# Reshaping an antibody's interface with a DUF3846 domain-containing protein

The target is a DUF3846 domain-containing protein: MKATLLKVTGETVEISPVNGNCFTLKEAQSLVNGYVQVIDICPNKIMIMNEEGKFHFELNVEATRIALMNSAIFPDDYIAGDAIVCDDTMF

The starting antibody Fv, numbered sequentially along each chain: VH: QVQLVQSGAEVKKPGSSVKVSCKASGGSFDSAIISWVRQAPGQGLEYLGWIFPLVDVAKYNEKFKGRVTITADKSTSTAYMELSSLRSEDTAVYYCARHDYPLLPRDIDVYYWGQGTMVTVSS VL: DVVMTQSPLSLPVTLGQPASISCRSSQSLLDNQGSLHVYWFQQRPGQSPRRLIYKVSNRDSGVPDRFSGSGSGTDFTLKISRVEAEDVGVYYCMQMGPDHITFGQGTKLEIK

Co-folded model of the target and the binder:
């Protein structure tokens, strides 16, 4: 199963869970550099991000665009730091 | 000092289009959300849509069903609202409003309104 | 669809007395993080609106401390502790959600 890592640099990286099925909590935390927050993007899709990202990292343009396009965050909100987009079964 | 300066008043015929500009000065235009709100004479405020130029997203009030288009030109720090297929009930003052996203945790959230643009639709 | 209902729609107040404006939403306005996205605006006669309160209770810079916002769930209140002549105008609540942004009908504050 495959997921997308959206780096704050603008780089998009295809990734997979080590077990092939779902990310463990520690694996997700490592990918986003801290404790995780999860939001629903659209049917069967989630975004995983750093729960304190706004305090530590810059705005993630692509993650914010995806979240706003899908109405997954409020218009006065944004995504900061690296973020993972994947199927909701993968976490 | 942040300012929003809108284009001048317009008189339009039914069935035509109007495009109102909103030029922003001060602060980074990219990190600003520009919203459009109208007010018919003697009426309350009605939301039209917004644009976030940094992430290239615009959203619209469904009431207008594709009659409204909101765009931005980063090079001139100017947002535009175009309303097509004008009707007499579109007669209103059209406002733009600016909300700067805080890029740092301590930045103060800022919200400014333009002076308004009167659009009169009459035959 | 979220409807914001203001009460009262007309508010005559004696100078120096308190004023209270209610705003009720048709559904919960909590985001996934527990934040409420409710805002208050003032429009003085012949002027553009200006924001007074953001996210329920936070005063904008330059807004006098006689203005306060509060609320939870679906019920929100703007209070003016002592009304001054410059407070005359129309007050709007607004909600901001992922899909919809809507204003209340407005409350016209007048000195009686």
């Amino acid at each position: 199963m495959k997921a997308t890592l959206l780096k704050v640099t603008g780089e998009t990286v295809e990734i997979s869970p080590v077990n092939g099925n779902c990310f463990t909590l520690k694996e997700a935390q490592s990918l986003v550099n801290g404790y995780v927050q999860v939001i629903d993007i659209c049917p069967n899709k989630i975004m995983i991000m750093n729960e304190e990202g706004k305090f530590h990292f810059e705005l993630n343009v692509e993650a914010t665009r995806i979240a706003l396009m899908n109405s997954a965050i409020f218009p006065d909100d944004y995504i900061a730091g690296d973020a993972i987009v994947c199927d909701d079964t993968m976490f | 000092q942040v300012q929003l300066v809108q284009s001048g008043a317009e008189v339009k015929k039914p069935g035509s289009s109007v495009k109102v500009s909103c030029k922003a000065s001060g602060g980074s235009f990219d990190s600003a959300i520009i919203s459009w709100v109208r007010q018919a004479p003697g009426q309350g405020l009605e939301y039209l849509g917004w644009i976030f130029p940094l992430v290239d997203v615009a959203k619209y009030n469904e009431k207008f069903k594709g009659r409204v288009t909101i765009t931005a030109d980063k090079s001139t720090s100017t947002a535009y609202m175009e309303l097509s297929s004008l009707r007499s009930e579109d007669t209103a003052v059209y406002y733009c409003a600016r909300h700067d996203y805080p890029l740092l945790p301590r930045d103060i959230d800022v919200y400014y309104w333009g002076q308004g643009t009167m659009v009169t639709v009459s035959s | 669809d979220v409807v914001m209902t203001q009460s009262p729609l007309s508010l005559p107040v004696t100078l120096g007395q308190p004023a209270s404006i209610s705003c009720r939403s048709s559904q919960s306005l909590l985001d996934n993080q527990g934040s409420l996205h409710v805002y208050w605006f003032q429009q003085r006669p012949g002027q553009s609106p200006r924001r007074l309160i953001y996210k329920v209770s936070n005063r904008d810079s330059g807004v006098p401390d006689r203005f306060s916002g509060s609320g939870s769930g679906t019920d929100f209140t703007l209070k003016i502790s002592r009304v001054e002549a410059e407070d005359v105008g129309v007050y709007y609540c607004m909600q901001m959600g992922p899909d919809h942004i809507t204003f209340g009908q407005g409350t016209k504050l007048e000195i009686k």

Every structure and binding effect here is a model's best guess, not a measurement.

## 1. Light position 32

Which direction does predicted binding move with light p.Asn32Ser? Nowhere; it stays about flat. In CDR-L1, asparagine grazes target Ile39, and serine just as faintly meets target Gln37. This peripheral side chain appears to contribute little, and the start remains the working design.

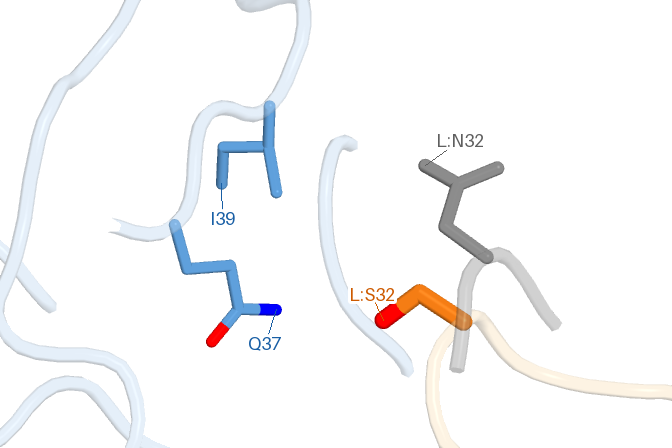
Light p.Asn32Ser beside target Gln37 and Ile39, with the old side chain gray, the new one orange and target residues blue. Here and below, any dashes link polar atoms that lie close in one sampled model; a bond that most other predictions lack is treated as absent in the text.

## 2. Heavy position 54, light position 29

Does heavy p.Leu54Asn/light p.Leu29Ile give better affinity than the working design has? No, predicted affinity is poorer. Heavy Leu54 in CDR-H2 rests against target Leu59 and Val61, which polar asparagine only skims. Light residue 29 brushes target Phe74 either way, so lost hydrophobic packing is the likelier cause.

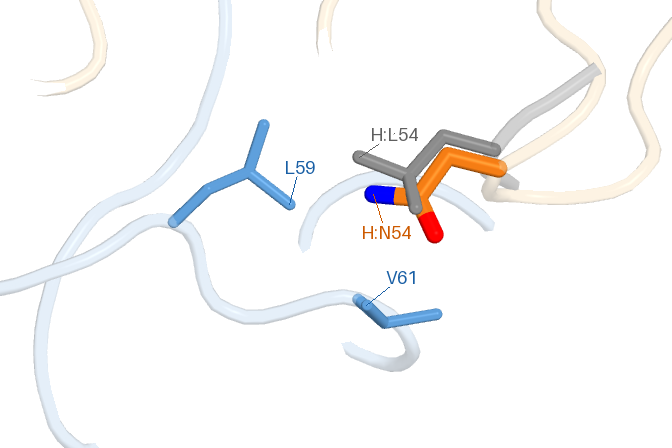
Heavy p.Leu54Asn with target Leu59 and Val61.

## 3. Heavy position 57

Is the antibody a worse binder after heavy p.Val57Thr? Yes, it is predicted to bind worse. This CDR-H2 valine lies against Arg65, Leu68 and Met69 on a target helix. Threonine, similar in shape but with a hydroxyl replacing a methyl, hardly engages them, suggesting that the patch prefers a nonpolar partner.

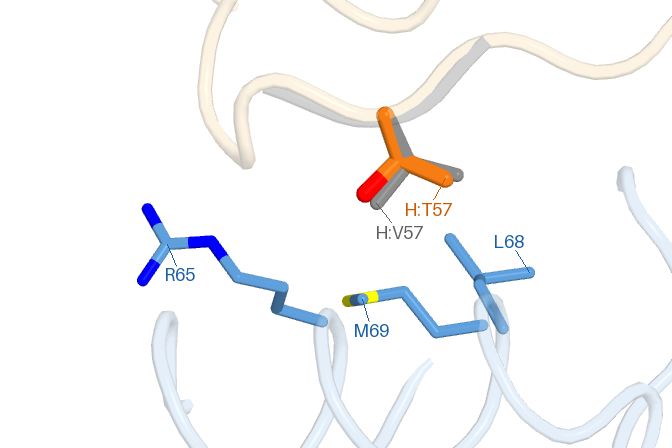
Heavy p.Val57Thr with target Arg65, Leu68 and Met69.

## 4. Heavy position 33, light position 97

Would heavy p.Ile33Phe/light p.Gly97Leu make binding worse or better? Far worse, by prediction. Both original residues sit at the edge of target Pro75, and light Gly97 also skims Phe74. The variant cannot be placed reliably on the target, so crowding by the larger side chains is only a guess.

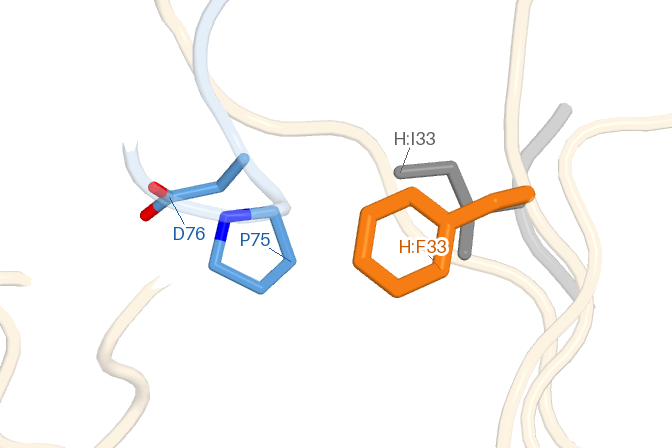
Heavy p.Ile33Phe, laid onto the earlier design's pose, with target Pro75 and Asp76.

## 5. Heavy position 99

If heavy p.His99Tyr were adopted, would it be worth keeping? Yes, predicted binding improves. Histidine in CDR-H3 scarcely reaches target Asp76, whereas the longer tyrosine presses against it. Heavy Ile33 also settles onto target Pro75. A snugger fit around this target loop probably explains the gain, and the replacement joins the working design.

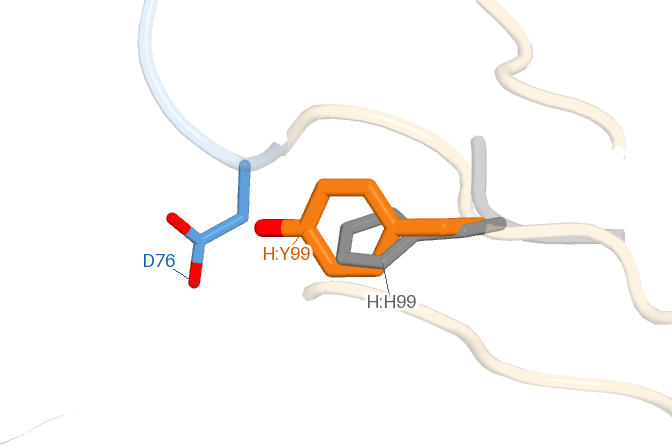
Heavy p.His99Tyr with target Asp76.

## 6. Light positions 32 and 101

Following light p.Asn32Ser/p.Ile101Tyr, how does the antibody compare with the working design? It is predicted to bind better. In CDR-L3, Ile101 has no lasting target contact, but tyrosine lies against target Pro75, and aromatic rings pair well with proline. Light Ser32 stays peripheral and is neutral alone in trial 1, which points to the tyrosine. Both replacements carry forward.

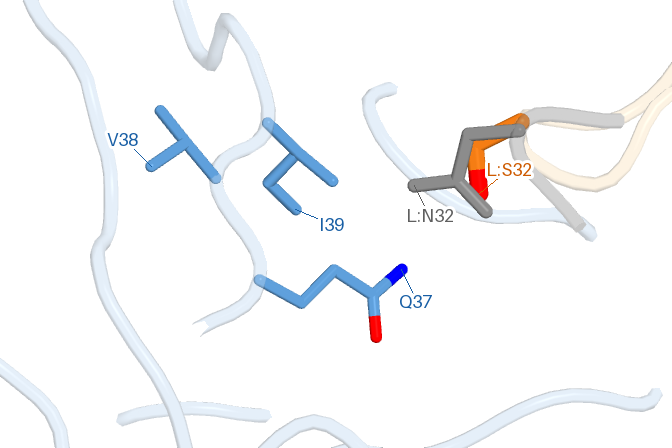
Light p.Asn32Ser with target Gln37, Val38 and Ile39.

## 7. Heavy position 99, light position 37

Which way does binding move with heavy p.Tyr99Asn/light p.His37Tyr? Sharply downward, in the prediction. The short heavy Asn99 only grazes target Asp76. Light Tyr37 keeps histidine's contact with target Phe74 but loses its hydrogen bond to Asp76, and light Tyr39 loses its own too. Stripping partners from that carboxylate is plausibly costly.

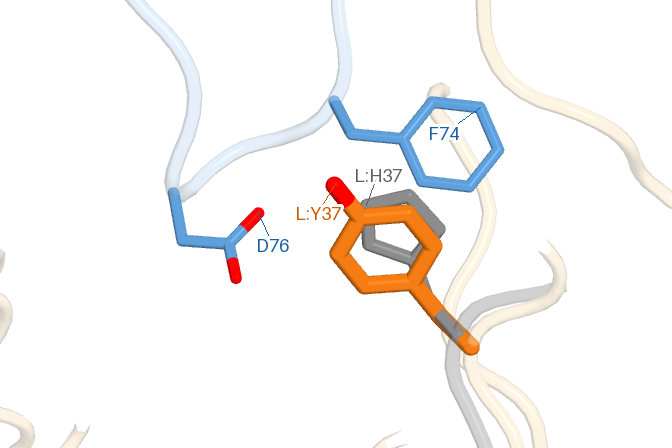
Light p.His37Tyr with target Phe74 and Asp76.

## 8. Heavy positions 52 and 99

Does heavy p.Phe52Tyr/p.Tyr99Thr improve on the working design's affinity? No, computed affinity is poorer. Heavy Tyr52 keeps target Leu68 but lets go of Leu59. The small heavy Thr99 no longer reaches target Asp76, which also loses its hydrogen bond from light Tyr39. Either replacement could be responsible.

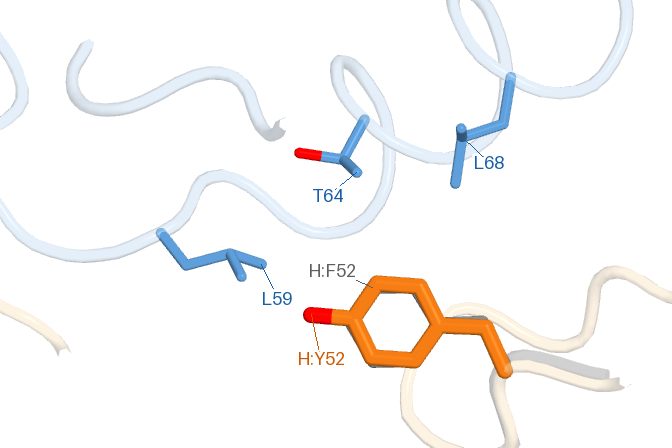
Heavy p.Phe52Tyr with target Leu59, Thr64 and Leu68.

## 9. Heavy positions 33 and 58

Is the antibody a worse binder after heavy p.Ile33Thr/p.Ala58Thr? No, it is predicted to bind better. Thr33 in CDR-H1 touches target Pro75 less than isoleucine does, and heavy residue 58 has no persistent target contact in either form. The contacts do not explain the gain. Both replacements enter the working design.

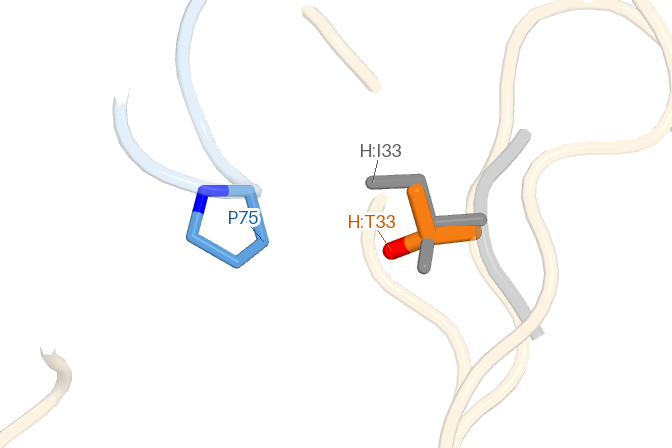
Heavy p.Ile33Thr with target Pro75.

## 10. Heavy position 59, light position 37

Would heavy p.Lys59Trp/light p.His37Glu weaken or strengthen binding? It is expected to weaken it greatly. Heavy Lys59 hydrogen-bonds to target Ser71 and the backbone of Leu68 and Met69; tryptophan keeps none of this. Light Glu37 still meets target Phe74 but drops the bond to Asp76, a poor partner for another acid. The whole pose shifts.

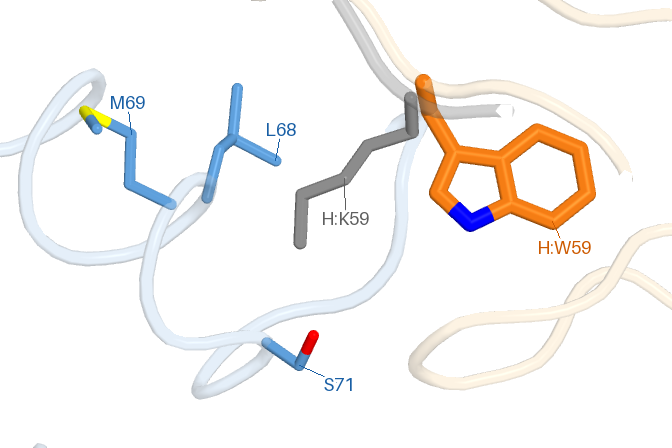
Heavy p.Lys59Trp with target Leu68, Met69 and Ser71.

## 11. Heavy position 52, light position 99

Would heavy p.Phe52Tyr/light p.Asp99Glu be worth keeping? No, modelled binding declines steeply. Heavy residue 52 still rests on target Leu68, and light residue 99 still hydrogen-bonds to target Ser71. The harm may be indirect, since heavy Leu54 leaves target Leu59 and heavy Lys59 loses its bond to the target's Leu68 backbone.

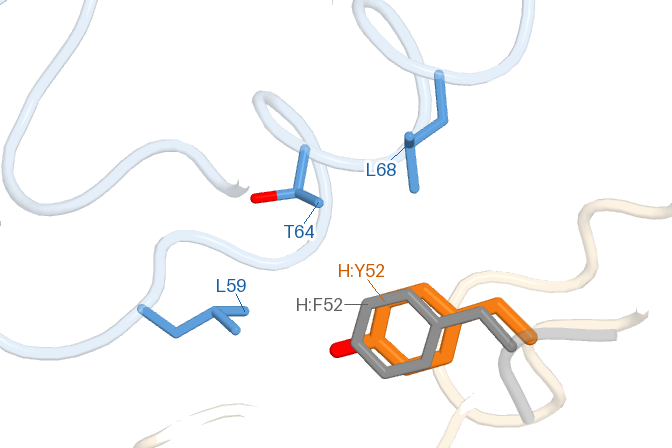
Heavy p.Phe52Tyr with target Leu59, Thr64 and Leu68.

## 12. Heavy position 55

After heavy p.Val55Gln, how does binding compare with the working design's? It is predicted to be far worse. This CDR-H2 valine nestles among Val61, Thr64 and Arg65 on the target helix, while glutamine holds only Arg65. Heavy Leu54 and Lys59 lose contacts too. A long polar side chain seems ill suited to this compact site.

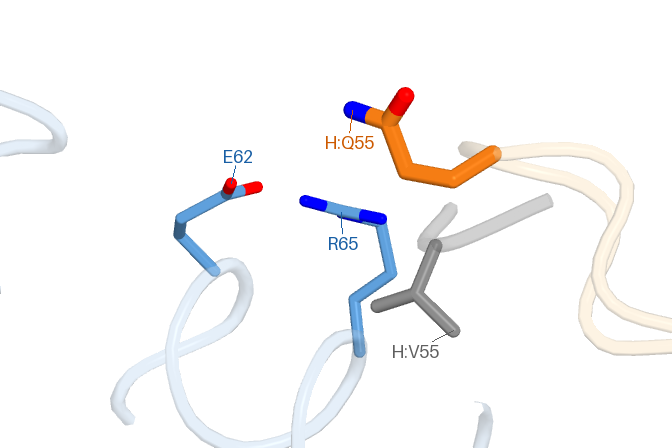
Heavy p.Val55Gln, with the old binder laid onto the new pose, beside target Glu62 and Arg65.

## 13. Heavy position 54, light position 99

Where does predicted binding go with heavy p.Leu54Ile/light p.Asp99Gly? Downward. Isoleucine gives up leucine's packing against target Leu59 and only brushes Val61, hinting that shape matters alongside hydrophobicity. Glycine removes the CDR-L3 aspartate's hydrogen bond to target Ser71. The two losses cannot be weighed separately.

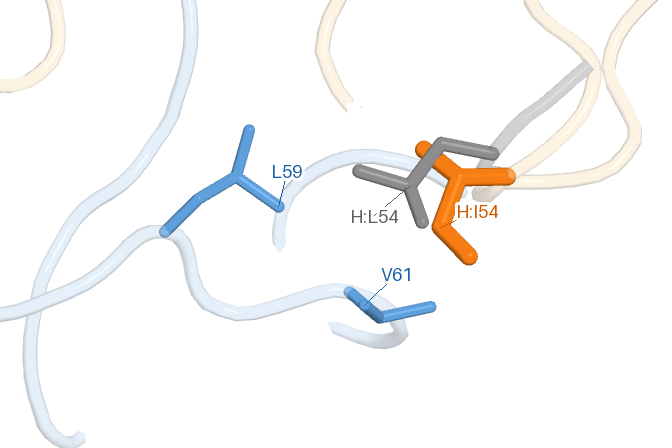
Heavy p.Leu54Ile with target Leu59 and Val61.

## 14. Heavy position 55, light position 30

Does heavy p.Val55Thr/light p.Leu30Val bring better affinity? No, predicted affinity is much poorer. Threonine keeps target Arg65 but loses Val61 and Thr64, as glutamine does, so polarity may be unwelcome even at valine's size. Light residue 30 stays on the fringe of target Phe74, though light Asp31 now approaches the like-charged target Asp77.

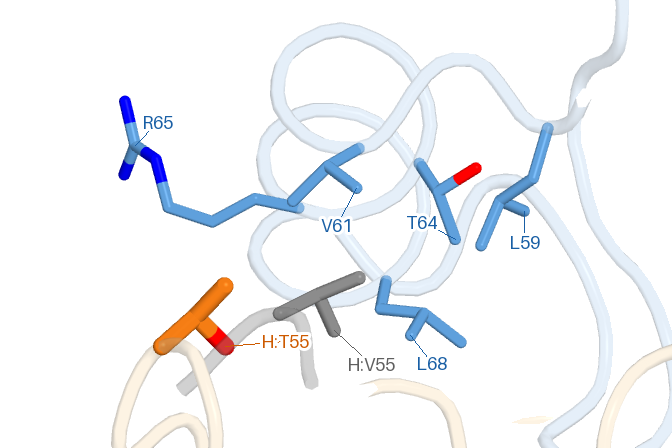
Heavy p.Val55Thr with target Val61, Thr64, Arg65 and their neighbors.

## 15. Heavy positions 55 and 57

Is binding worse after heavy p.Val55Asp/p.Val57Asp? Yes, far worse in the prediction. Both aspartates form salt bridges with target Arg65, but the valines' packing against target Val61, Thor64 and Leu68 disappears, and heavy Asp55 sits near target Glu62. The bridges apparently cannot repay the lost packing, the repulsion and the cost of taking charges out of water.

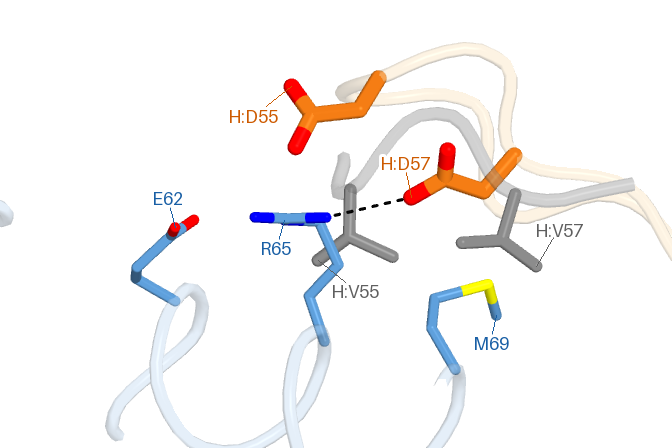
Heavy p.Val55Asp/p.Val57Asp, with the old binder laid onto the new pose, beside target Glu62, Arg65 and Met69.

## 16. Heavy position 52, light position 98

Would heavy p.Phe52Tyr/light p.Pro98Val make a worse binder or a better one? A much worse one, as computed. Tyrosine retains target Leu68, and valine retains proline's contacts with target Ser71 and Phe74. However, heavy Leu54, Val55 and Lys59 each lose a contact. The added hydroxyl may disturb CDR-H2, or losing proline may loosen CDR-L3.

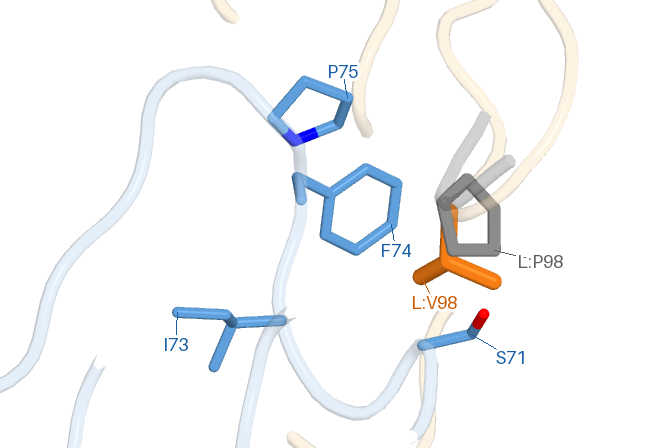
Light p.Pro98Val with target Ser71, Ile73, Phe74 and Pro75.

## 17. Heavy position 101, light position 31

Is heavy p.Tyr101Phe/light p.Asp31Glu worth adopting? Not especially; predicted binding barely changes. Phenylalanine loses the hydrogen bond to the target's Pro75 backbone but still covers Asp76, Asp77 and Tyr78, so the ring may matter more than the hydroxyl. Light Glu31 leaves target Phe74 while light Leu30 and Ser32 move in, perhaps compensating. The working design stands.

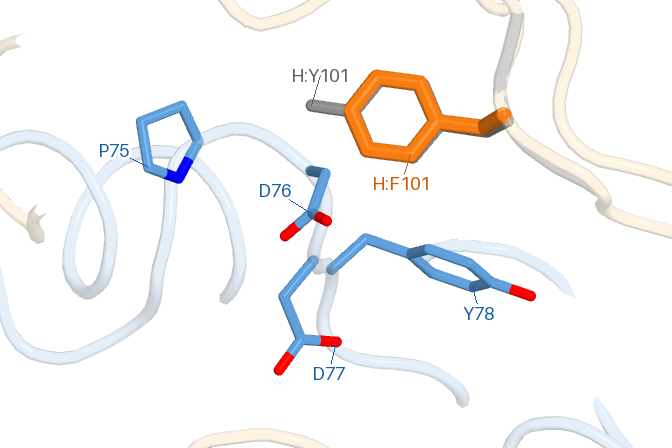
Heavy p.Tyr101Phe with target Pro75, Asp76, Asp77 and Tyr78.

## What this target wants

The best design comes from trial 9 and is predicted to bind far better than the start. It carries heavy p.Ile33Thr/p.Ala58Thr/p.His99Tyr and light p.Asn32Ser/p.Ile101Tyr.

Its sequence: VH: QVQLVQSGAEVKKPGSSVKVSCKASGGSFDSATISWVRQAPGQGLEYLGWIFPLVDVTKYNEKFKGRVTITADKSTSTAYMELSSLRSEDTAVYYCARYDYPLLPRDIDVYYWGQGTMVTVSS VL: DVVMTQSPLSLPVTLGQPASISCRSSQSLLDSQGSLHVYWFQQRPGQSPRRLIYKVSNRDSGVPDRFSGSGSGTDFTLKISRVEAEDVGVYYCMQMGPDHYTFGQGTKLEIK

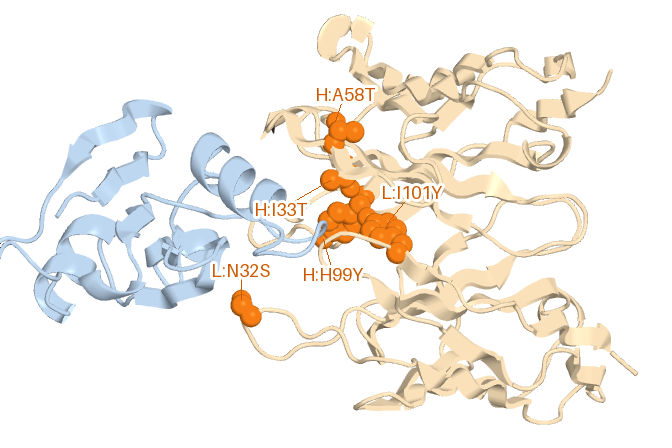
The final complex, with the target pale blue, the binder pale orange and side chains that differ from the start as orange spheres.

Along the target's largely helical stretch from Leu59 to Met69, the predictions favor closely fitting nonpolar side chains: heavy Phe52, Leu54, Val55 and Val57. The evidence is clearest for the valines, each tested alone. Heavy Lys59 adds hydrogen bonds at the helix's end.

On the target loop from Ser71 to Tyr78, they favor aromatic rings at heavy 99, heavy 101 and light 101. They also favor keeping hydrogen-bond partners: light His37 and Tyr39 for target Asp76, and light Asp99 for target Ser71. Threonines at heavy 33 and 58 help as a pair, for unclear reasons.

The predictions argue against polar or charged residues at heavy 54, 55 and 57, even where a salt bridge is available. On the weaker evidence of paired replacements, they also discourage tyrosine at heavy 52, small residues at heavy 99, and added bulk at heavy 33 and light 97.